The site on this target, a UBC core domain-containing protein, poses a mixed chemical problem. Long, positively charged side chains lie among small polar groups, hydrophobic patches and exposed backbone, spread over loops and short stretches of helix. A binder has to make up for the water it strips from the charged and polar groups while fitting closely against the hydrophobic ones.

The target sequence is: MDDGDDIYMRSWTGTIIGPHNSVHEGRIYQLKLFCDKDYPEKPPTVRFHSRVNMTCVNHETGVVEPKKFGILANWQREYTMEDILTQLKKEMAAPHNRKLVQPPEGTYF

The starting binder is an antibody Fv: VH: EVKLEESGGGLVQPGGSMKLSCAASGFTFSKLYMDWVRQSPEKGLEWVAEIENKAFNYATNYAESVKGRFTISRDDSRSVVYLQMNNLKPEDTGIYYCTGYQNQYWGQGTTLTVSS VL: DIVLTQSPASLAVSLGQRATISCRASESNSDIDRLTRNWFQQKAGQPPKFLIYATSMLLSGVPARFSGSGSGTDFSLIIHPVEEDDTAVYFCQQASEDSATFGGGTKLEIK

This is the structural model for those sequences.
Amino acid sequence: MDDGDDIYMRSWTGTIIGPHNSVHEGRIYQLKLFCDKDYPEKPPTVRFHSRVNMTCVNHETGVVEPKKFGILANWQREYTMEDILTQLKKEMAAPHNRKLVQPPEGTYF
Amino acid sequence: EVKLEESGGGLVQPGGSMKLSCAASGFTFSKLYMDWVRQSPEKGLEWVAEIENKAFNYATNYAESVKGRFTISRDDSRSVVYLQMNNLKPEDTGIYYCTGYQNQYWGQGTTLTVSS
Amino acid sequence: DIVLTQSPASLAVSLGQRATISCRASESNSDIDRLTRNWFQQKAGQPPKFLIYATSMLLSGVPARFSGSGSGTDFSLIIHPVEEDDTAVYFCQQASEDSATFGGGTKLEIK
Repeated sequence: MDDGDDIYMRSWTGTIIGPHNSVHEGRIYQLKLFCDKDYPEKPPTVRFHSRVNMTCVNHETGVVEPKKFGILANWQREYTMEDILTQLKKEMAAPHNRKLVQPPEGTYF
Repeated sequence: EVKLEESGGGLVQPGGSMKLSCAASGFTFSKLYMDWVRQSPEKGLEWVAEIENKAFNYATNYAESVKGRFTISRDDSRSVVYLQMNNLKPEDTGIYYCTGYQNQYWGQGTTLTVSS
Repeated sequence: DIVLTQSPASLAVSLGQRATISCRASESNSDIDRLTRNWFQQKAGQPPKFLIYATSMLLSGVPARFSGSGSGTDFSLIIHPVEEDDTAVYFCQQASEDSATFGGGTKLEIK
């Protein structure tokens, strides 16, 4: 049994409650954060399960694209899953996402 | 029932001023940014101005063609958005629509005619 | 500033056939463009009606015979099969953080 492989192959479930005064308000967003063997030196893979339109989220897969999201693009090994979720919540309320029409609540990738 | 109702249009001479109003009901007005979009046979649909909600400090943006002459404002307590238009030009002639909820809500429009 | 050029300016299509309306943007950033490209329908005497958002997503209540696609600087509205009720002017739009731009419109008639 290889405990090392089991450790870095973990998956985490994240939840974001849509920011107040946004089109997301009152919506519950579910995400998966997946850690492979390179974590924490490299960031986790982050994927929305709940549909969302954001500039940093791949429209077809729900994957948060690292090059388009600062915390993942400039990853530091000290960052936590909570840091990622906090920054994603801030990103939801950002002006550049403000005009994006959102899919119906309760739809998934 | 969502309703946006524009008013204040009419005939005005070039160089004149006019203030448009848009009364909103049937949705939470204070949470949405609001726009004015105008339409003429010559230019089709043309975005004019937008104003954000309180959380975004009521930030405004204007089309280059109206910047410095038009001022968008809002009164959240009355659920009204305004467009103050100064130094009007013949090319400002058209139907002015108030829009909200990311251009999903539209009024019926009010007509502005700028002519000698 | 982004300029949207629609083609054709007008289009006559037989009932039941396919109508394709094209929109070309003067510049493209595929990361933002897909999410900010919209289509509107305007029937005579009415305000515009939002049809499609994010290039290909239908707003609630829009019939499935409407569809959208696009890549690079080009995006299109497709109506198939065309029905009598589709007589209207169609506008493309690209919304940005601090502005919005509409195309010049395409008049669709049923022949």

All structures here are predictions, and every change in binding is a computational model's judgement of a predicted interface, with nothing measured. Numbering is sequential along each chain and follows no antibody scheme. Binder residues are labelled heavy or light, and unlabelled residues belong to the target.

In the starting design, heavy Glu52 and Glu50 form salt bridges with Arg98 and Lys99, respectively, and heavy Tyr33 lies against both target side chains. The light chain covers Thr55, Leu100 and Val101 and reaches out to His59 and Lys68. Each mutant is built from, and compared with, the best design so far.

Heavy Q102Y, in CDR-H3, makes the design far less likely to bind, by the model. The original glutamine hydrogen-bonds to the backbone of Arg98 and Leu100 and rests against Val101. The mutant cannot be placed reliably on the target, so its own contacts are unknown. A bulky ring probably cannot reproduce the way a slender amide meets that backbone.

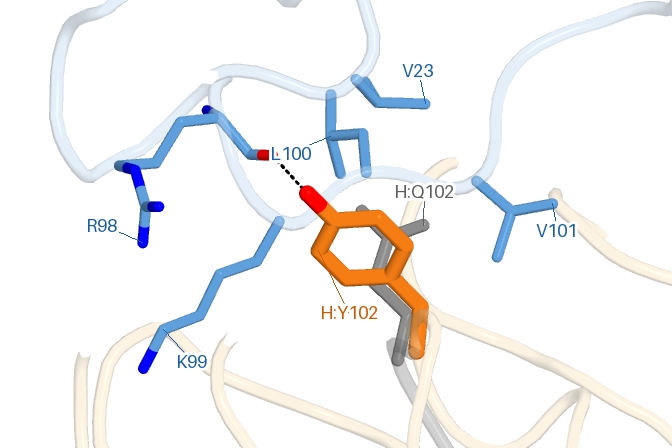
Heavy Q102Y beside target Arg98, Lys99, Leu100 and Val101, with the old side chain gray, the new one orange and target residues blue. The close-ups each come from a single predicted structure, whose polar contacts are dashed; the text follows the consensus of the predictions, so the two can differ.

The mutant combining heavy Y33F, E50I and A55F ranks lower. Heavy Ile50 gives up the salt bridge to Lys99, heavy Phe33 trades Arg98 for Val23, and heavy Phe55 adds His20 to the existing contact with Asn21. The binder shifts, with heavy Glu52 turning from Arg98 to Lys99 and heavy Lys31 losing its pairing with Glu25. Removing an acid from this basic region is a plausible cause, though the substitutions cannot be separated.

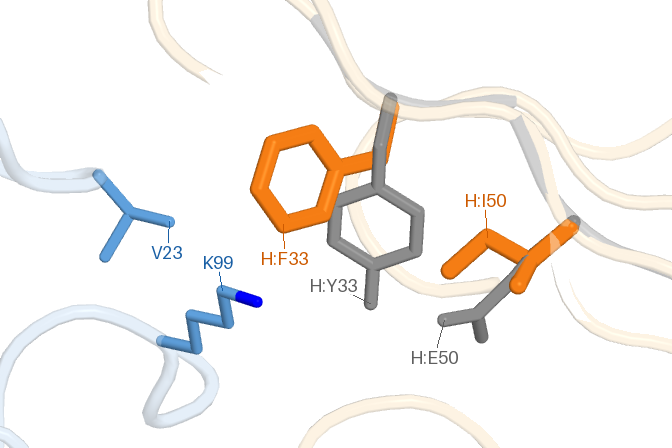
Heavy Y33F and E50I near target Val23 and Lys99, with the old binder superimposed on the new pose.

With light A54Y, predicted affinity is much lower. This CDR-L2 alanine only grazes Asn53, and with tyrosine there the model finds no dependable binding arrangement. A position that makes little contact may still have little room, and crowding is a reasonable guess here.

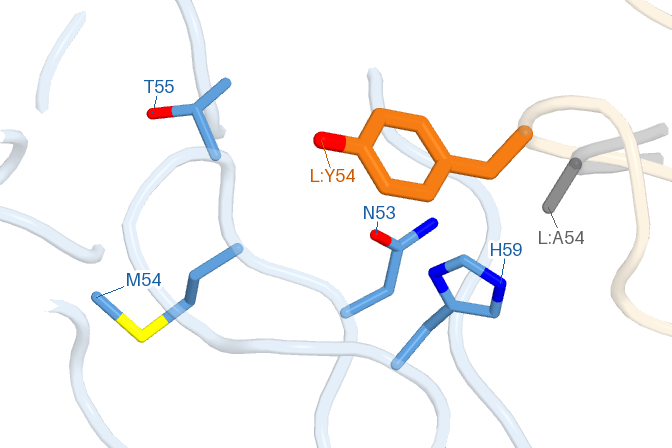
Light A54Y with target Asn53, Met54, Thr55 and His59.

Heavy E52Y ranks far lower. The CDR-H2 glutamate lies along Arg98 and forms a salt bridge with it, whereas the mutant yields no trustworthy complex. Tyrosine can stack against arginine in other settings, but here the negative charge, the slimmer shape or both appear to be needed.

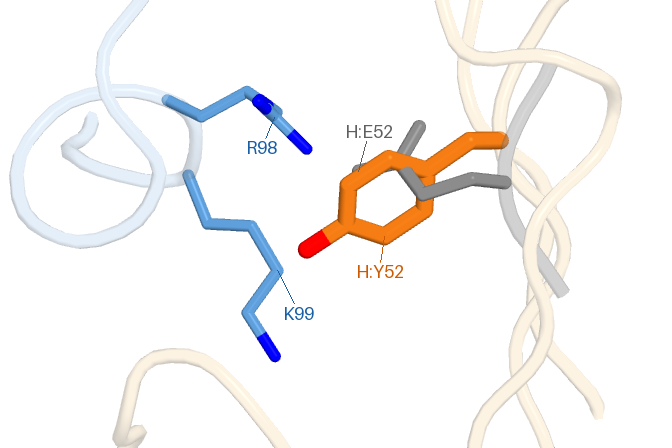
Heavy E52Y with target Arg98 and Lys99.

Heavy L32A leaves the design much less likely to bind, by the model. The leucine, in CDR-H1, only brushes Arg98, yet shortening it leaves the binder's placement uncertain. So faint a contact does not explain the loss. The side chain may instead support the loop that presents heavy Tyr33.

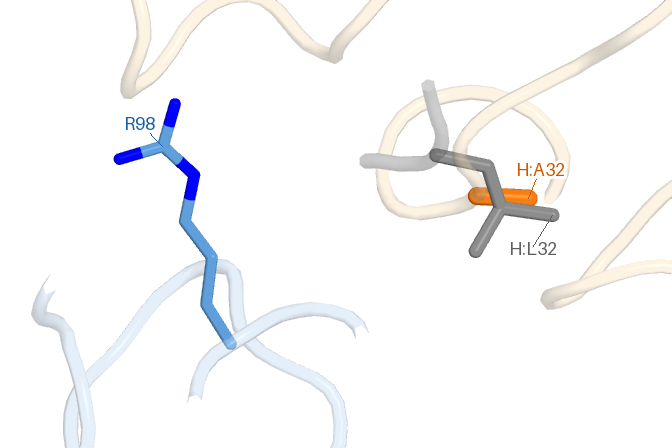
Heavy L32A near target Arg98.

Light I32D ranks higher and becomes the best design so far. The CDR-L1 isoleucine has no lasting contact with the target, while the aspartate sits against Thr55 and forms a salt bridge with Lys68. Neighboring light Asp31 gives up its own bridge to that lysine, so the pairing moves along the loop. The gain may come from a better-placed acid, together with the removal of an unused hydrophobic group.

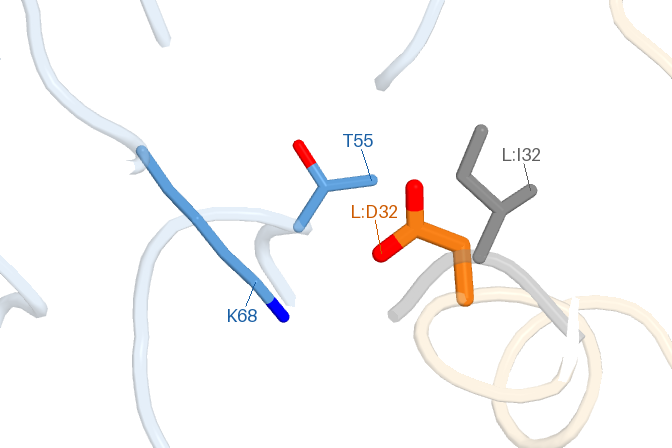
Light I32D with target Thr55 and Lys68.

For heavy E52M together with light D32A and S99D, predicted affinity is far lower. The substitutions remove the acids that pair with Arg98 and Lys68, and alter a CDR-L3 serine whose backbone hydrogen-bonds to Lys99. No reliable complex emerges. The result fits a need for those acids, although no single substitution can be blamed.

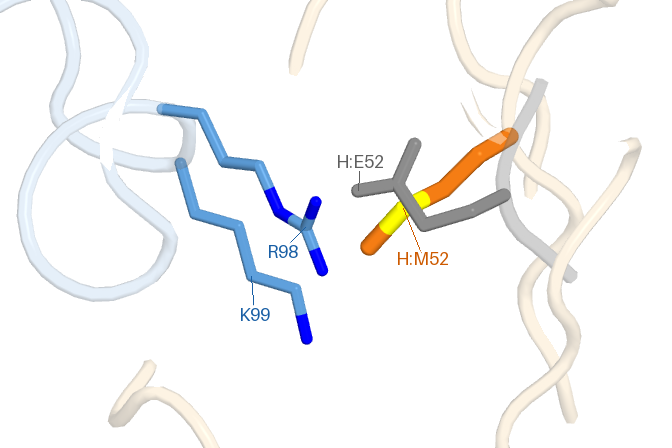
Heavy E52M with target Arg98 and Lys99.

A mutant carrying heavy Y33F and F56E with light R37K ranks about level, and is not kept. Where heavy Phe56 simply lies against Arg98, the glutamate adds a salt bridge to it and a hydrogen bond to Asn21. However, heavy Phe33 touches only Lys99, and heavy Lys31 loses its backbone hydrogen bond to Arg98. Light position 37 stays clear of the target with either residue. Gains and losses may cancel, and the extra salt bridge brings no net predicted benefit in this combination.

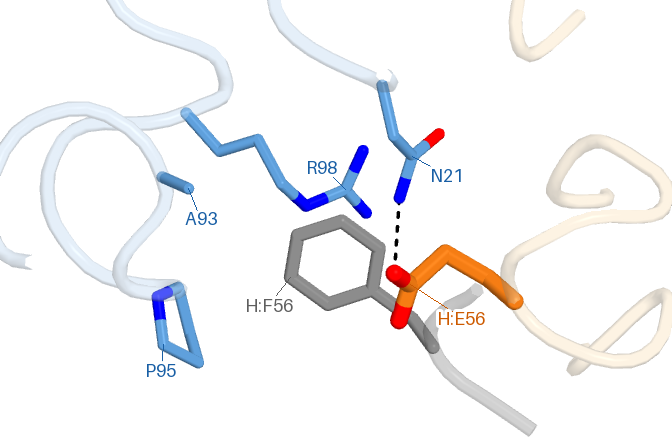
Heavy F56E among target Asn21, Ala93, Pro95 and Arg98.

Predicted affinity is lower with heavy N53H. The CDR-H2 asparagine skims Asn21 and Arg98, and the histidine settles more firmly against Asn21. New hydrogen bonds to Lys99 appear elsewhere, but heavy Lys31 and Tyr33 lose their contacts with Arg98, and light Glu97 leaves His96. The larger ring may win its local contact at the expense of the surrounding fit.

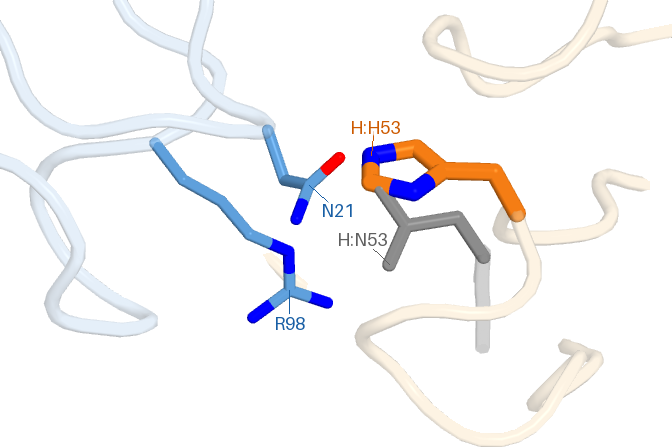
Heavy N53H with target Asn21 and Arg98.

Heavy Y33A ranks much lower. The tyrosine lies against Arg98 and Lys99, and without its ring the model cannot settle on a pose. A broad, flat side chain suits the long aliphatic stems and cationic tips of those residues, which a methyl group could hardly cover.

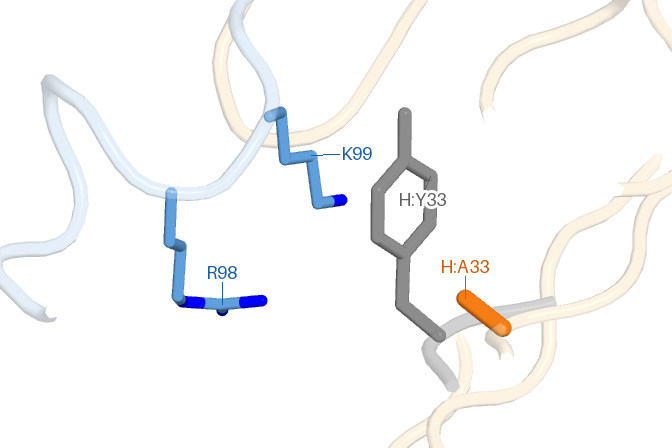
Heavy Y33A with target Arg98 and Lys99.

The heavy Y33I mutant is far less likely to bind, by the model. Isoleucine keeps the contact with Lys99 but loses Arg98, and heavy Lys31, Glu52 and Gln102 each lose an interaction with that arginine. Added contacts to Lys99 do not compensate. Since phenylalanine is tolerated in a combination that ranks level, the position seems to need an aromatic ring, with hydrophobicity alone falling short.

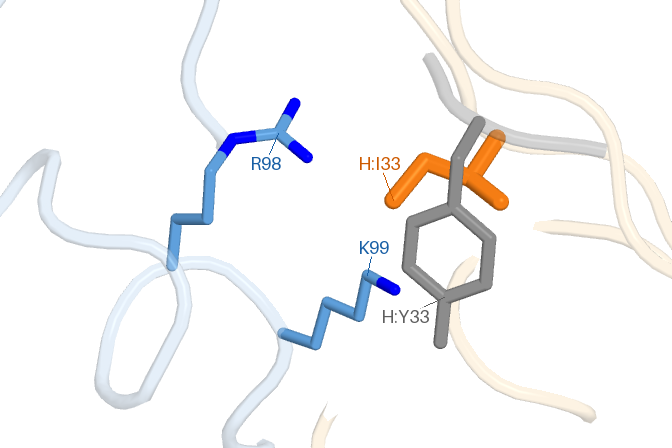
Heavy Y33I with target Arg98 and Lys99.

By the model, heavy L32I is less likely to bind. The leucine's faint touch on Arg98 disappears, along with the backbone hydrogen bond from heavy Lys31 and the close fit of heavy Tyr33 and Glu52 against that arginine. Leucine and isoleucine are the same size, so branching next to the backbone may be what disturbs the loop. As with alanine here, the effect looks indirect.

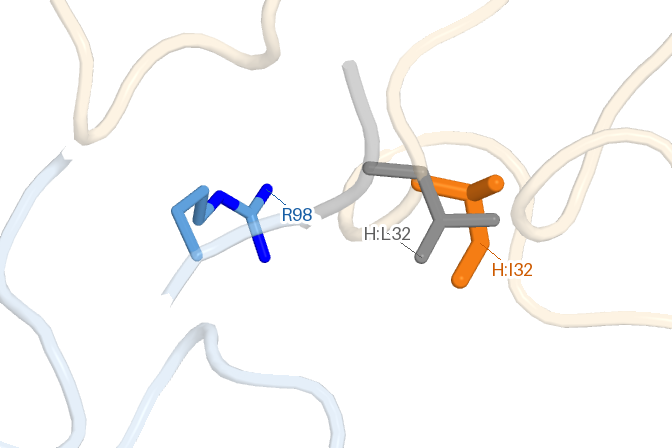
Heavy L32I near target Arg98.

Heavy F56L gives a higher predicted affinity, and this mutant is now the best design so far. The CDR-H2 phenylalanine rests against Arg98, while the leucine only just reaches it. Heavy Lys31 also loses its backbone hydrogen bond to Arg98, and heavy Tyr33 its contact with that residue. The contacts do not account for the improvement, although they show that the prediction does not depend on a ring at this position.

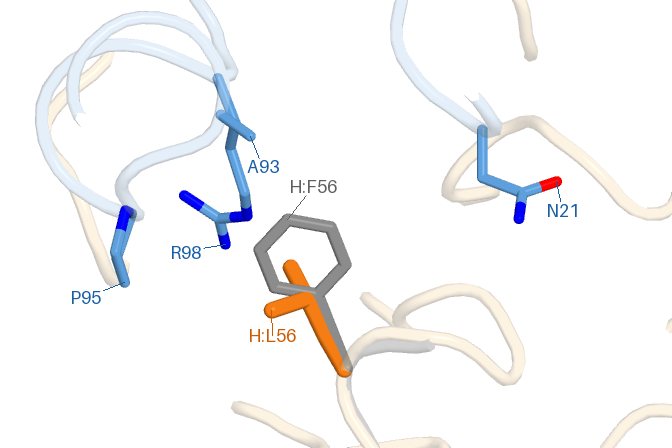
Heavy F56L among target Asn21, Ala93, Pro95 and Arg98.

Light R34Y leaves predicted affinity essentially unchanged and is not carried forward. The CDR-L1 arginine lies against His59 and hydrogen-bonds to it, and the tyrosine retains only the close contact. Either that bond contributes little or the ring makes up for it.

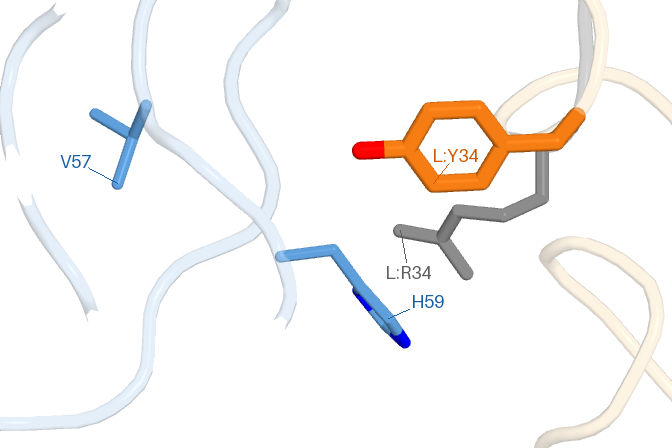
Light R34Y with target Val57 and His59.

Combining heavy K31E and Y33S with light D31S gives a mutant that ranks far lower. Heavy Lys31 pairs with Glu25, so reversing its charge could bring repulsion, while serine at heavy position 33 removes the ring beside Lys99. Light Asp31 has no persistent contact to lose. The predicted complex is too uncertain to interpret, but given the alanine result at heavy position 33, losing the ring could be enough.

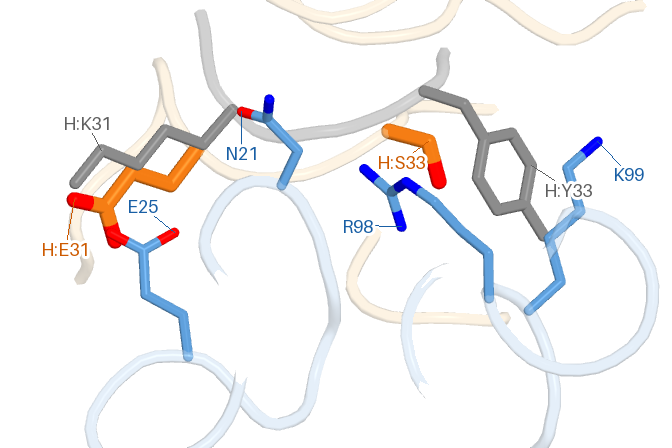
Heavy K31E and Y33S with target Asn21, Glu25, Arg98 and Lys99.

Predicted affinity is much lower for light D32N, L35Y and S96G together. Light Asn32 still touches Thr55 but loses the salt bridge to Lys68, and light Gly96 no longer makes the serine's backbone hydrogen bond to Lys99. Light Tyr35 keeps the leucine's contacts with Thr55 and Leu100, exchanges Asn53 for Met54 and His59, and hydrogen-bonds to the backbone of Val57. That wider reach does not rescue the mutant. The lost polar interactions may be responsible, or the tyrosine itself may fit poorly.

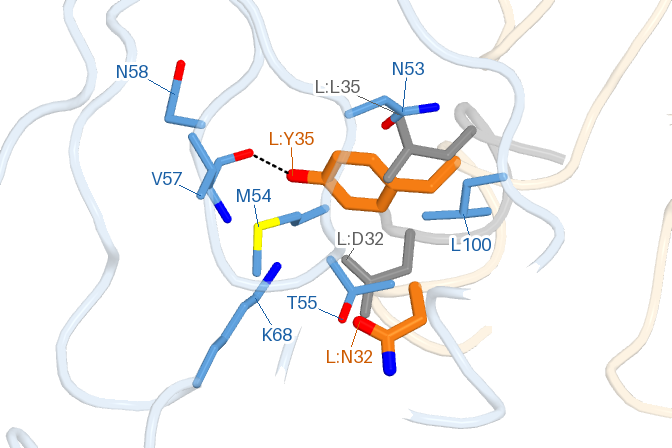
Light L35Y and D32N with target Asn53, Met54, Thr55, Val57, Lys68 and Leu100.

Light D31I ranks about the same, so the aspartate stays. With light Asp32 pairing with Lys68, the acid at light position 31 has no regular partner, and isoleucine only brushes Thr55 and His96. Heavy Tyr33 regains Arg98, while light Asp32 slips off Thr55. This position appears tolerant once its neighbor supplies the charge.

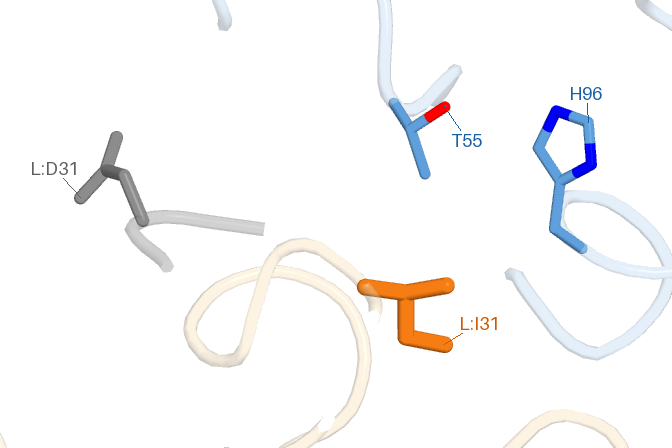
Light D31I near target Thr55 and His96, with the old binder superimposed on the new pose.

Heavy L32Y with light T36F and S96N is more likely to bind, by the model, and becomes the best design so far. Heavy Tyr32 reaches Val23, where the leucine has no stable target contact. Light Phe36 covers Thr55 and Leu100, whereas the threonine only grazes Leu100. Light Asn96 preserves the backbone hydrogen bond to Lys99. Heavy Tyr33 returns to Arg98 and light Met57 meets Pro103, although heavy Lys31 loses its salt bridge with Glu25. The new rings plausibly help by burying hydrophobic surface, but no substitution is isolated.

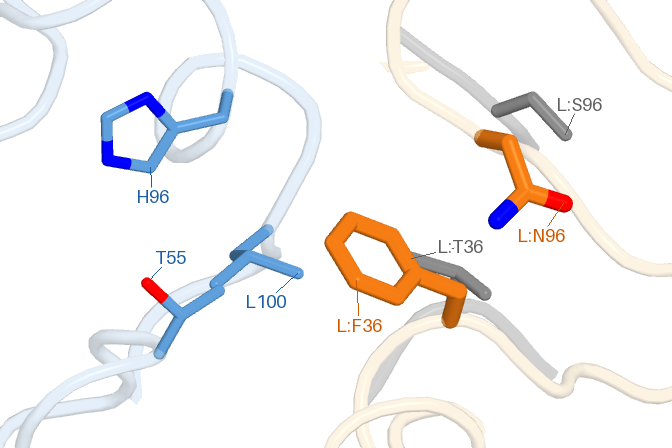
Light T36F and S96N with target Thr55, His96 and Leu100.

This mutant is the best overall, carrying heavy L32Y and F56L and light I32D, T36F and S96N. It ranks far higher than the starting design, and its interface is predicted with confidence.

Its sequence is: VH: EVKLEESGGGLVQPGGSMKLSCAASGFTFSKYYMDWVRQSPEKGLEWVAEIENKALNYATNYAESVKGRFTISRDDSRSVVYLQMNNLKPEDTGIYYCTGYQNQYWGQGTTLTVSS VL: DIVLTQSPASLAVSLGQRATISCRASESNSDDDRLFRNWFQQKAGQPPKFLIYATSMLLSGVPARFSGSGSGTDFSLIIHPVEEDDTAVYFCQQANEDSATFGGGTKLEIK

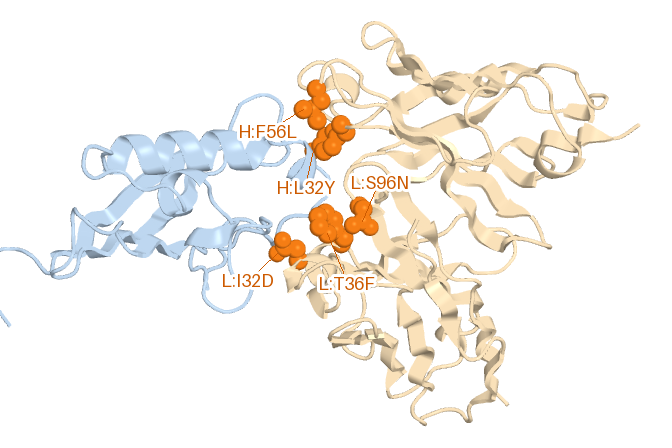
The whole final complex, with the target pale blue, the binder pale orange and side chains that differ from the start as orange spheres.

The predictions favor a binder organized around Arg98 and Lys99. That means acids at heavy positions 50 and 52, with the evidence clearest for 52, an aromatic ring at heavy 33, and glutamine at heavy 102 to meet the backbone of Arg98 and Leu100. The CDR-L3 backbone adds hydrogen bonds to Lys99 and Arg98, and Lys68 is best served by an aspartate at light 32.

Around these polar contacts, the favored design covers hydrophobic surface. Heavy Tyr32 meets Val23, heavy Leu56 meets Pro95 and the stem of Arg98, light Leu35 and Phe36 cover Thr55 and Leu100, and light Phe50 and Tyr53 lie against Val101. Light positions 31 and 34 accept the alternatives tried.

The model disfavors tyrosine at heavy 52, heavy 102 or light 54, histidine at heavy 53, alanine or isoleucine at heavy 32, and loss of the ring at heavy 33. Extra contacts are a poor guide by themselves, and a substitution is best judged by what it also does to the fit around Arg98 and Lys99.